The target is a PemK/MazF family toxin from a type II toxin-antitoxin system in Acidocella. Its modelled binding site spans helices, strands and adjoining loops, and mixes hydrophobic side chains with charged ones.

Target sequence: MGFKRWDIVRIPYPAGEKPAREHRPALVIVAGEIFKNHGLLWVLMITSVKNRGWPGDIEVGDMMAAGLGVPSVVRTAKMMTVEGREAEVIGALLGAARRQVSEQVFANMGLTGVTGPAG

The starting binder was a nanobody (VHH): EVQLVESGGGLVQPGRSLTLSCAASGFTISDYNNGWYRQAPGKQRELVAAILFDLSKYADSVKGRFTISRDNAKNSIYLQMNSLRPEDTALYYCAAITFPTIPLKDYWGQGTQVTVSS

Backbone model:
Amino acid sequence: MGFKRWDIVRIPYPAGEKPAREHRPALVIVAGEIFKNHGLLWVLMITSVKNRGWPGDIEVGDMMAAGLGVPSVVRTAKMMTVEGREAEVIGALLGAARRQVSEQVFANMGLTGVTGPAG
Amino acid sequence: EVQLVESGGGLVQPGRSLTLSCAASGFTISDYNNGWYRQAPGKQRELVAAILFDLSKYADSVKGRFTISRDNAKNSIYLQMNSLRPEDTALYYCAAITFPTIPLKDYWGQGTQVTVSS
């Protein structure tokens, strides 16, 4: 069972010992070496549009392809590490939302301001 | 062991082209945000080009002349530099920058010199 960037997964939420009261959707952004070596995924949390208002929220668009039951946003400011073994693929992010998420993640990282080690 | 190794720099005349290469070992380059940075003498290091997922970004000063690309099978990124100008003279660094909140470190190469002179 594998995961790809742009998969939408359901994960137990909140994370913890007792059975999850609910599952929440999240967007996979990295599933490469960290998954192969550690079983981990890096994801952005997804929430309903009624909770929107954070800078950088991106509307999902195609809810059916995403496997989502309500209008939702990708919260690009809320990156989490999750266990791949607890994640279940429910759909994928399609269309223009992929570019919008990529643009916002690029902005969030502040790559133009990275100075690296003093030379 | 983990490293980034740049190559392809040199001395060239204005108007010519160079291709810089950056090979990663010890980690998967596509798990990171990848970029080329440059630093001219007496100036701050600046982003030249970046590639994140399928998105490529460029500094205004190089847009239309430089192209960043990534070859996942070779675990490498490239910078094609066309129509080089004297102001492109700088030490060029390859970088793999982690995402915020992830406990991984950034990786930087040692740099490759590009000198554009008549």

All the structures and binding outcomes here were computed, and none was measured. Residues are numbered sequentially along each chain, with no antibody numbering scheme. Mutations are always in the binder, and "the parent sequence" means the best design at that point.

## Trial 1: Leu55Lys, Thr98Val

Leu55 in CDR2 rested against target Ser102 and Glu103, while Thr98 in CDR3 only grazed target Met109. Going by the prediction, Leu55Lys with Thr98Val probably impaired binding severely. No reliable bound structure emerged, so contacts could not explain the loss. Lysine might have been expected to pair with Glu103, but that helix also carries arginines that could repel it.

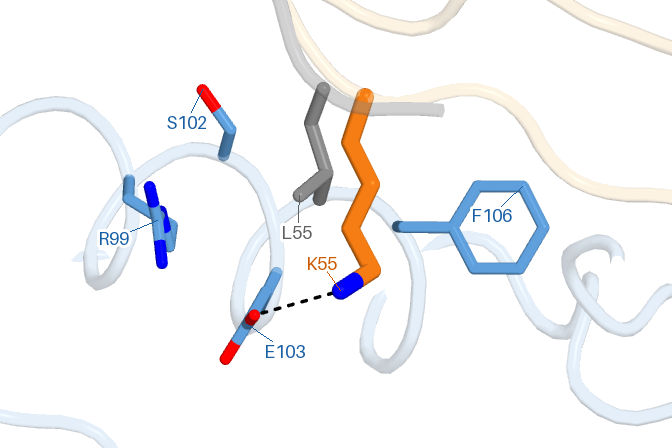
Leu55Lys, with the old side chain in gray, the new one in orange, and target Arg99, Ser102, Glu103 and Phe106 in blue. Throughout, dashed lines are the polar contacts of just the one model drawn; the text follows the consensus of the predictions, so the two can differ.

## Trial 2: Ala50Gly, Leu55Lys

Leu55, beside target Ser102 and Glu103, again became lysine, this time with Ala50Gly in CDR2, which removed a methyl group at the edge of target Phe106. Predicted binding was far worse than that of the parent sequence, and the binder could not be placed with confidence. Lys55 was the common suspect in both trials, although it was never tested alone.

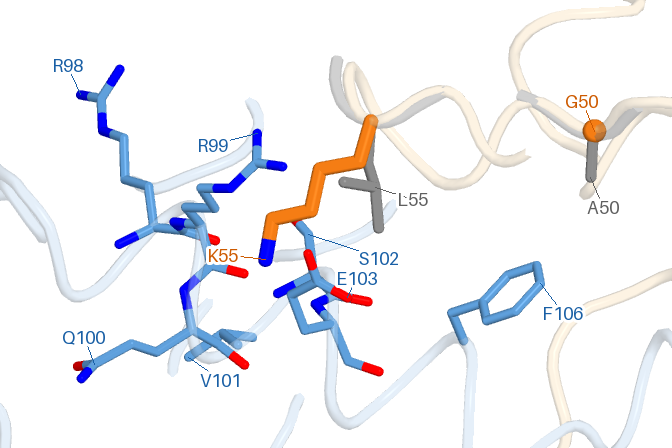
Leu55Lys and Ala50Gly laid onto the parent's pose, near target Arg99, Ser102, Glu103 and Phe106.

## Trial 3: Phe99Leu, Ile102Glu

In CDR3, Phe99 reached across target Ile29, Val30, Trp42, Met79, Val105 and Met109, and Ile102 also met Trp42 and Met79. Following Phe99Leu and Ile102Glu, the complex was predicted to be less stable. Leu99 no longer reached Val30 or Val105, and Glu102 lay against target Trp42 and Thr81. Putting a carboxylate on this largely nonpolar patch may have been costly, though the two mutations were not separated.

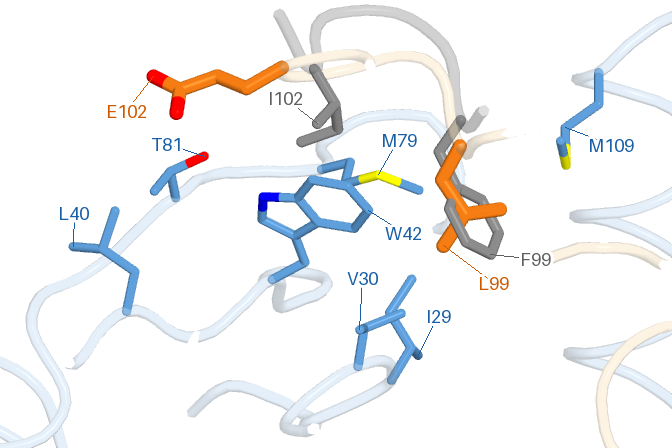
Phe99Leu and Ile102Glu among target Ile29, Val30, Trp42, Met79, Thr81 and Met109.

## Trial 4: Asn33Leu, Leu55Ala

Asn33 in CDR1 sat against target Met109 and Leu111, and Leu55 against target Ser102 and Glu103. On this prediction, Asn33Leu with Leu55Ala would make binding stronger, and both were carried forward.

Leu33 kept the asparagine's partners and added target Phe106, a hydrophobic setting that plausibly suited leucine better than an amide. Ala55 held its contacts with less bulk, and binder Asp54 gained a backbone hydrogen bond to Ser102. Either mutation could have supplied the gain.

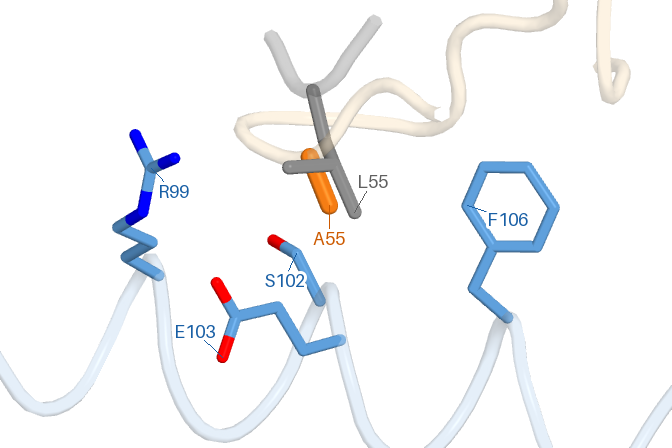
Leu55Ala beside target Arg99, Ser102, Glu103 and Phe106.

## Trial 5: Ser30Glu, Leu52Arg

Ser30 in CDR1 made a backbone hydrogen bond to target Arg5, and Leu52 in CDR2 leaned on target Val105 and Phe106. Ser30Glu with Leu52Arg was predicted to weaken binding greatly. There was no dependable pose to inspect. Forcing a charged arginine onto a hydrophobic helix face seemed the likelier cause, but Glu30 could not be cleared.

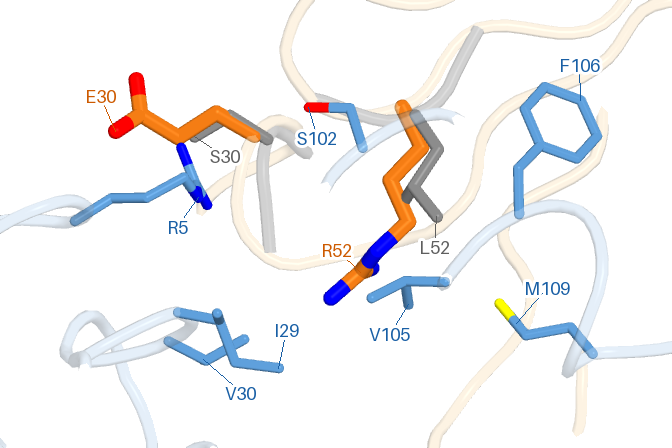
Leu52Arg and Ser30Glu laid onto the parent's pose, with target Arg5, Val105 and Phe106.

## Trial 6: Phe99Leu, Pro103Tyr

Phe99 now touched target Val30, Trp42, Met79 and Met109, whereas Pro103, further along CDR3, had no consistent partner. When Phe99Leu and Pro103Tyr were introduced, modelled binding improved, and this became the parent sequence.

Leu99 gave up Val30, but Tyr103 reached target His38 and Leu40. Phe99Leu had now appeared in both a loss and a gain, which suggested that its companion mutation or the changed background mattered. The extra surface covered by the tyrosine ring was a plausible contributor.

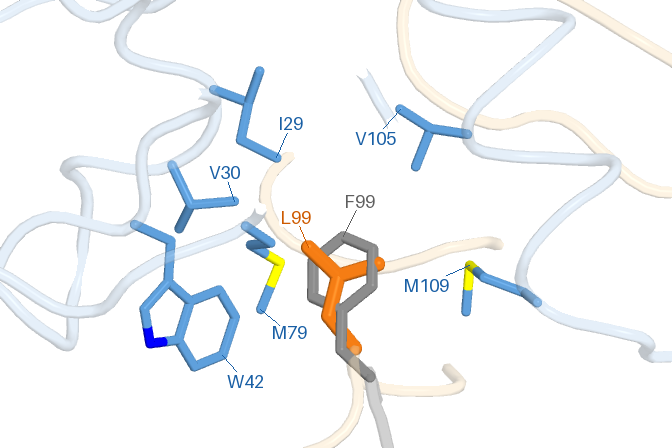
Phe99Leu with target Val30, Trp42, Met79 and Met109.

## Trial 7: Thr28Ser, Asp31Ala, Leu52Lys, Phe53Val

In CDR1, Thr28 brushed target Glu33, while Asp31 formed a salt bridge with target Arg5, touched Val30 and hydrogen-bonded to the Glu33 backbone. In CDR2, Leu52 met target Val105 and Phe106, and Phe53 nestled among target Arg5, Trp6, Ile29, Val30 and Ser102.

The calculation indicated that these four mutations probably impaired binding badly, and it gave no trustworthy complex. Removing a salt bridge, shrinking an aromatic residue and again placing a charge at position 52 could each have contributed.

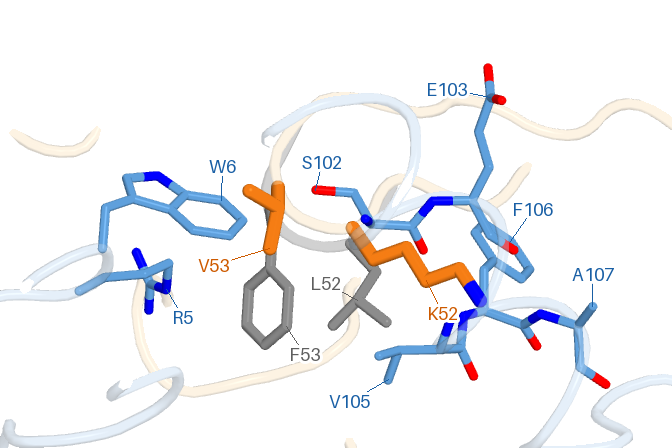
Phe53Val and Leu52Lys laid onto the parent's pose, near target Arg5, Trp6, Val105 and Phe106.

## Trial 8: Leu52Val, Thr98Tyr

Leu52 lay on target Val105 and Phe106, and Thr98 skimmed target Trp42 and Met109. After Leu52Val and Thr98Tyr, computed binding was worse than that of the parent sequence.

Val52 kept both partners and added target Ser102, and Tyr98 settled against Trp42. Elsewhere, however, binder Asp31 lost its salt bridge to target Arg5, and binder Leu33 lost Phe106. The new shapes may have seated the loops less well, despite some added framework contacts.

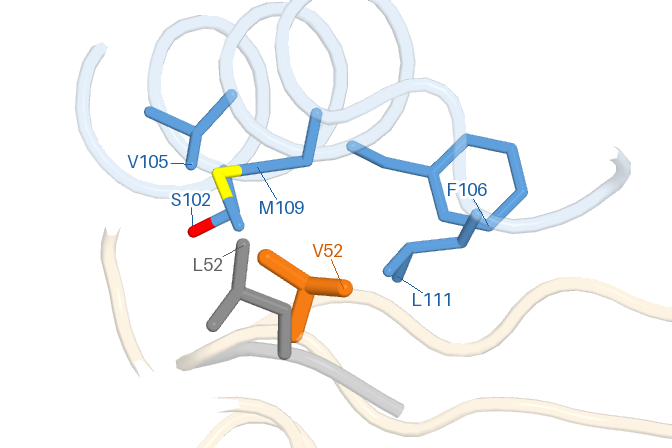
Leu52Val facing target Ser102, Val105 and Phe106.

## Trial 9: Thr28Ile, Asp54Leu, Ile97Phe, Pro100Met

Asp54 in CDR2 touched target Arg98 and made a backbone hydrogen bond to target Ser102. The others made only glancing contacts: Thr28 with target Glu33, Ile97 in CDR3 with target Met109, Leu111 and Val114, and Pro100 with target Met79. Following these mutations, the modelled complex was more stable, and all four were kept.

Leu54 lay against target Trp6, Arg98 and Arg99, with backbone hydrogen bonds to Arg99 and Ser102. Met100 spanned target Trp42 and Met79, Ile28 met target Gly32, and Phe97 had no lasting contact. Added nonpolar packing probably helped, since even arginine offers a hydrocarbon stem, but no single mutation could be credited.

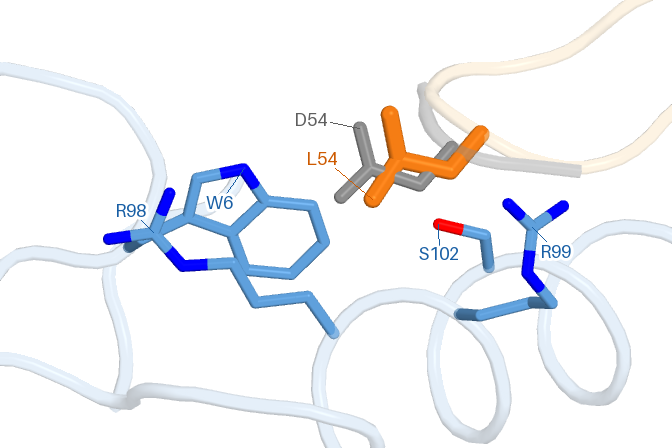
Asp54Leu beside target Trp6, Arg98, Arg99 and Ser102.

## Trial 10: Ile28Val, Leu33Pro

Ile28 touched target Gly32, and Leu33 sat among target Phe106, Met109 and Leu111. As predicted here, Ile28Val with Leu33Pro would make binding much weaker. The binder shifted, with Val28 moving to target Glu33 and Pro33 retaining only Met109. CDR2 and CDR3 lost some contacts too. Proline is short and constrains the backbone, so it may have disturbed both local packing and loop placement.

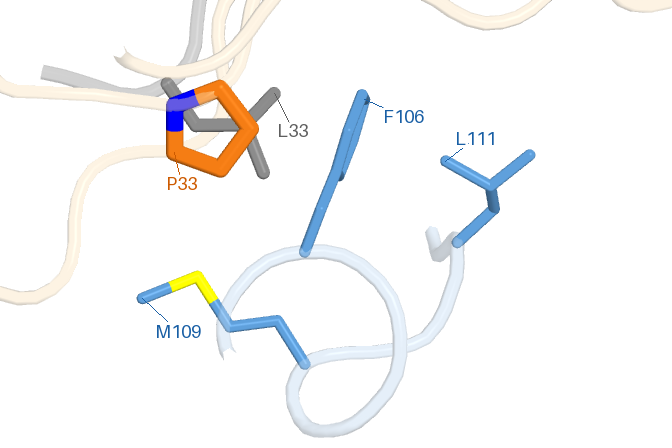
Leu33Pro with target Phe106, Met109 and Leu111.

## Trial 11: Ala55Asn, Thr98Leu, Leu99Ile, Met100Val

Ala55 contacted target Ser102, Glu103 and Phe106. Leu99 and Met100 both covered target Trp42 and Met79, with Leu99 also on target Met109 and Thr98 at the fringe. Together, the mutations were predicted to weaken binding sharply.

Asn55 kept its partners and Leu98 stayed peripheral, but Ile99 held only Met109 and Val100 only Met79. Binder Tyr103 also lost its packing. Side chains that branch next to the backbone may have lacked the reach or shape to hold CDR3 over Trp42.

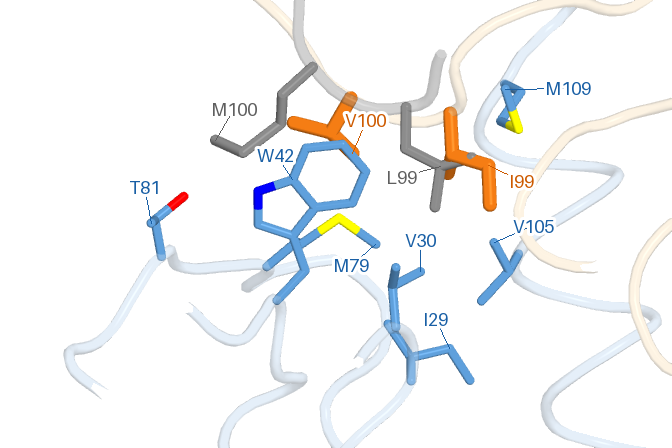
Leu99Ile and Met100Val near target Trp42, Met79, Thr81 and Met109.

## Trial 12: Ser30Asp, Ser56Thr, Thr98Pro, Tyr103Phe

Ser30 had its backbone hydrogen bond to target Arg5, and Tyr103 rested on target Leu40, Trp42 and Thr81. Ser56 in CDR2 just reached target Phe106, as Thr98 did Trp42 and Met109. Introducing the four mutations left predicted binding essentially unchanged, so the parent sequence stayed.

Asp30 added a salt bridge to Arg5, Phe103 met target His38 and Leu40, and Thr56 and Pro98 remained marginal. The tyrosine hydroxyl looked dispensable, though gains and losses could have cancelled.

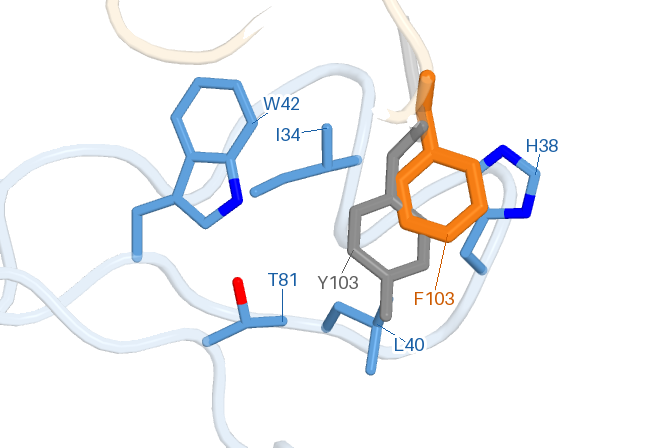
Tyr103Phe among target His38, Leu40, Trp42 and Thr81.

## Trial 13: Ile28Thr, Leu33Pro

Ile28, on target Gly32, became threonine, and Leu33, on target Phe106, Met109 and Leu111, again became proline. According to the model, the pair probably impaired binding heavily.

Thr28 gained hydrogen bonds to target Glu33, but the binder moved, Pro33 lost Phe106, and binder Tyr103 left target Leu40 and Trp42. A similar result with two different residues at position 28 pointed toward the proline, though both variants also gave up Ile28.

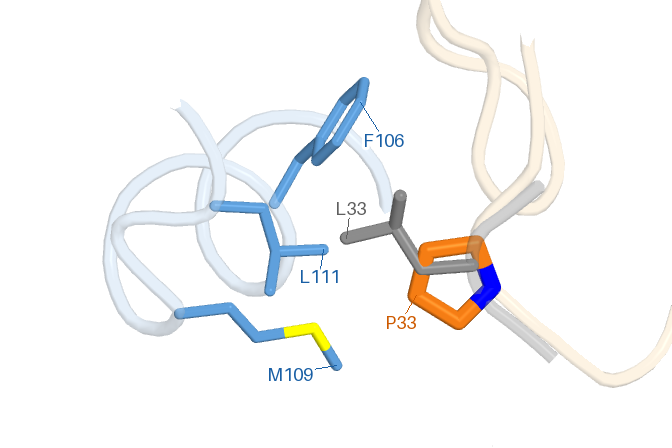
Leu33Pro beside target Phe106, Met109 and Leu111.

## Trial 14: Thr98Pro, Met100Lys

Thr98 lightly touched target Trp42 and Met109, while Met100 lay across target Trp42 and Met79. With Thr98Pro and Met100Lys, predicted binding was on par with that of the parent sequence, and neither was kept.

Pro98 stayed peripheral, and Lys100 preserved both of the methionine's contacts. Its long, unbranched chain probably supplied similar packing while leaving the charged tip exposed to water.

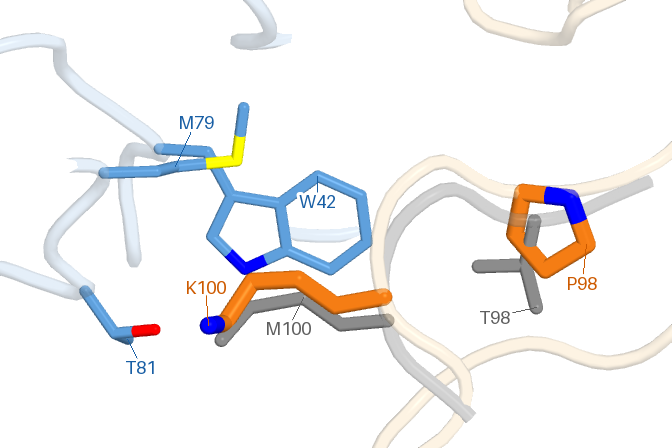
Met100Lys and Thr98Pro near target Trp42, Met79 and Thr81.

## Trial 15: Phe53Ser, Leu54Ser

Phe53 contacted target Arg5, Trp6, Ile29 and Ser102, and Leu54 covered target Trp6, Arg98 and Arg99. Once both became serine, the complex was expected to be far less stable. No convincing pose was found. Two small polar residues presumably could not replace the hydrophobic surface that CDR2 had buried around Trp6.

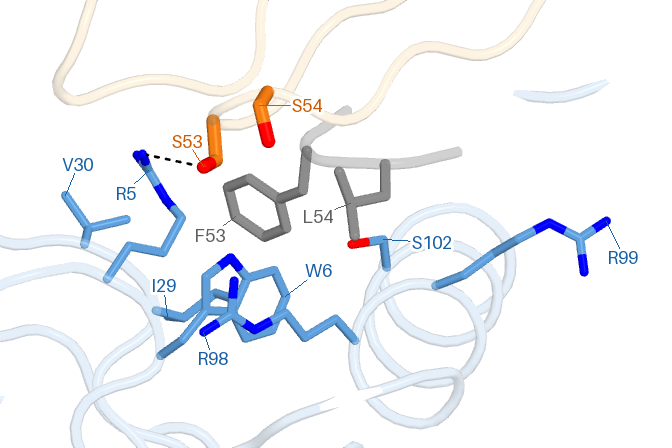
Phe53Ser and Leu54Ser with target Arg5, Trp6, Ile29, Arg98, Arg99 and Ser102.

## Trial 16: Phe27Met, Leu33Val, Phe53Tyr, Tyr103His

Phe27 in CDR1 scarcely reached target Glu33. Leu33 occupied the patch by target Phe106, Phe53 the one by target Trp6, and Tyr103 the one by target Leu40 and Trp42. On this prediction, the four mutations would make binding far weaker.

Met27, Val33 and Tyr53 kept the same partners, but His103 made no stable contact, and binder Leu104 lost target Glu33 and Ile34. Loosening of this end of CDR3 was one plausible cause, and burial of the new Tyr53 hydroxyl was another.

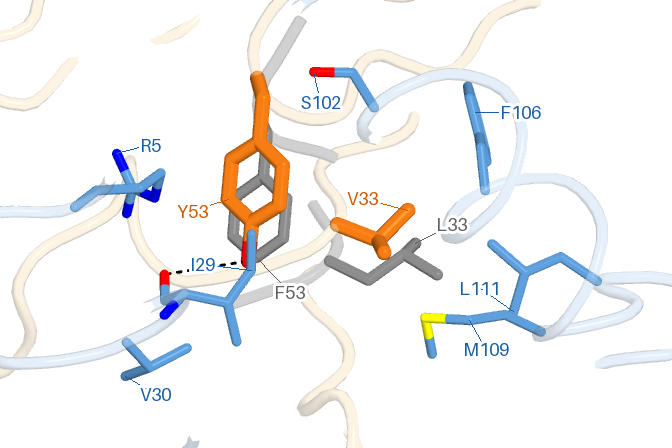
Phe53Tyr and Leu33Val with target Arg5, Ile29, Ser102, Phe106, Met109 and Leu111.

## Trial 17: Ala50Tyr, Ala59Tyr

In CDR2, Ala50 sat against target Phe106, and Ala59 had no regular partner. Ala50Tyr with Ala59Tyr was predicted to weaken binding greatly.

Tyr50 still touched Phe106 and Tyr59 found no steady contact, while binder Leu47 lost target Leu111 and binder Lys57 lost Phe106. A large ring at position 50 may have crowded its neighbours, although these modest contact changes did not fully explain so large a drop.

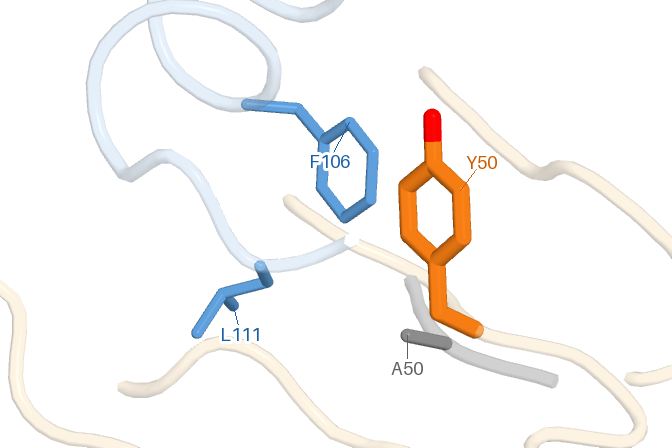
Ala50Tyr next to target Phe106 and Leu111.

## The resulting design

The best design overall came from trial 9: EVQLVESGGGLVQPGRSLTLSCAASGFIISDYLNGWYRQAPGKQRELVAAILFLASKYADSVKGRFTISRDNAKNSIYLQMNSLRPEDTALYYCAAFTLMTIYLKDYWGQGTQVTVSS

It carried Asn33Leu and Leu55Ala from trial 4, Phe99Leu and Pro103Tyr from trial 6, and Thr28Ile, Asp54Leu, Ile97Phe and Pro100Met from trial 9. Its predicted binding was far better than that of the starting nanobody, and its interface was modelled with confidence.

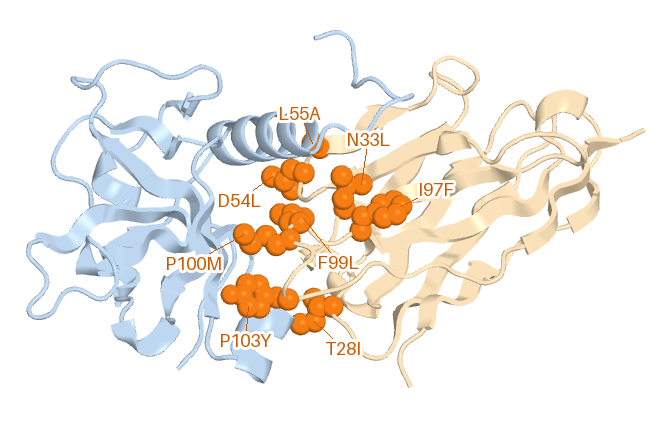
The final complex, with the target in pale blue, the binder in pale orange and the side chains that differ from the start as orange spheres.

## What this target wants

The predictions favored hydrophobic coverage of three target patches, although mutations always came in groups, so each positional preference is an inference. Around target Val105, Phe106, Met109 and Leu111, they favored leucines at binder positions 33 and 52, with small alanines nearby at 50 and 55. Around target Trp6, they favored binder Phe53 and Leu54. Over target Leu40, Trp42 and Met79, they favored leucine at binder position 99 together with tyrosine or phenylalanine at 103, and a long, unbranched side chain at 100. Binder Ser30 and Asp31 added polar contacts with target Arg5.

The predictions disfavored variants with a positive charge at binder position 52 or 55, proline at 33, a bulky ring at 50, or small residues replacing Phe53 and Leu54. In CDR3, they disfavored variants with beta-branched residues at 99 and 100, glutamate at 102 or histidine at 103. New charges appeared tolerable at positions 30 and 100, where the existing contacts survived.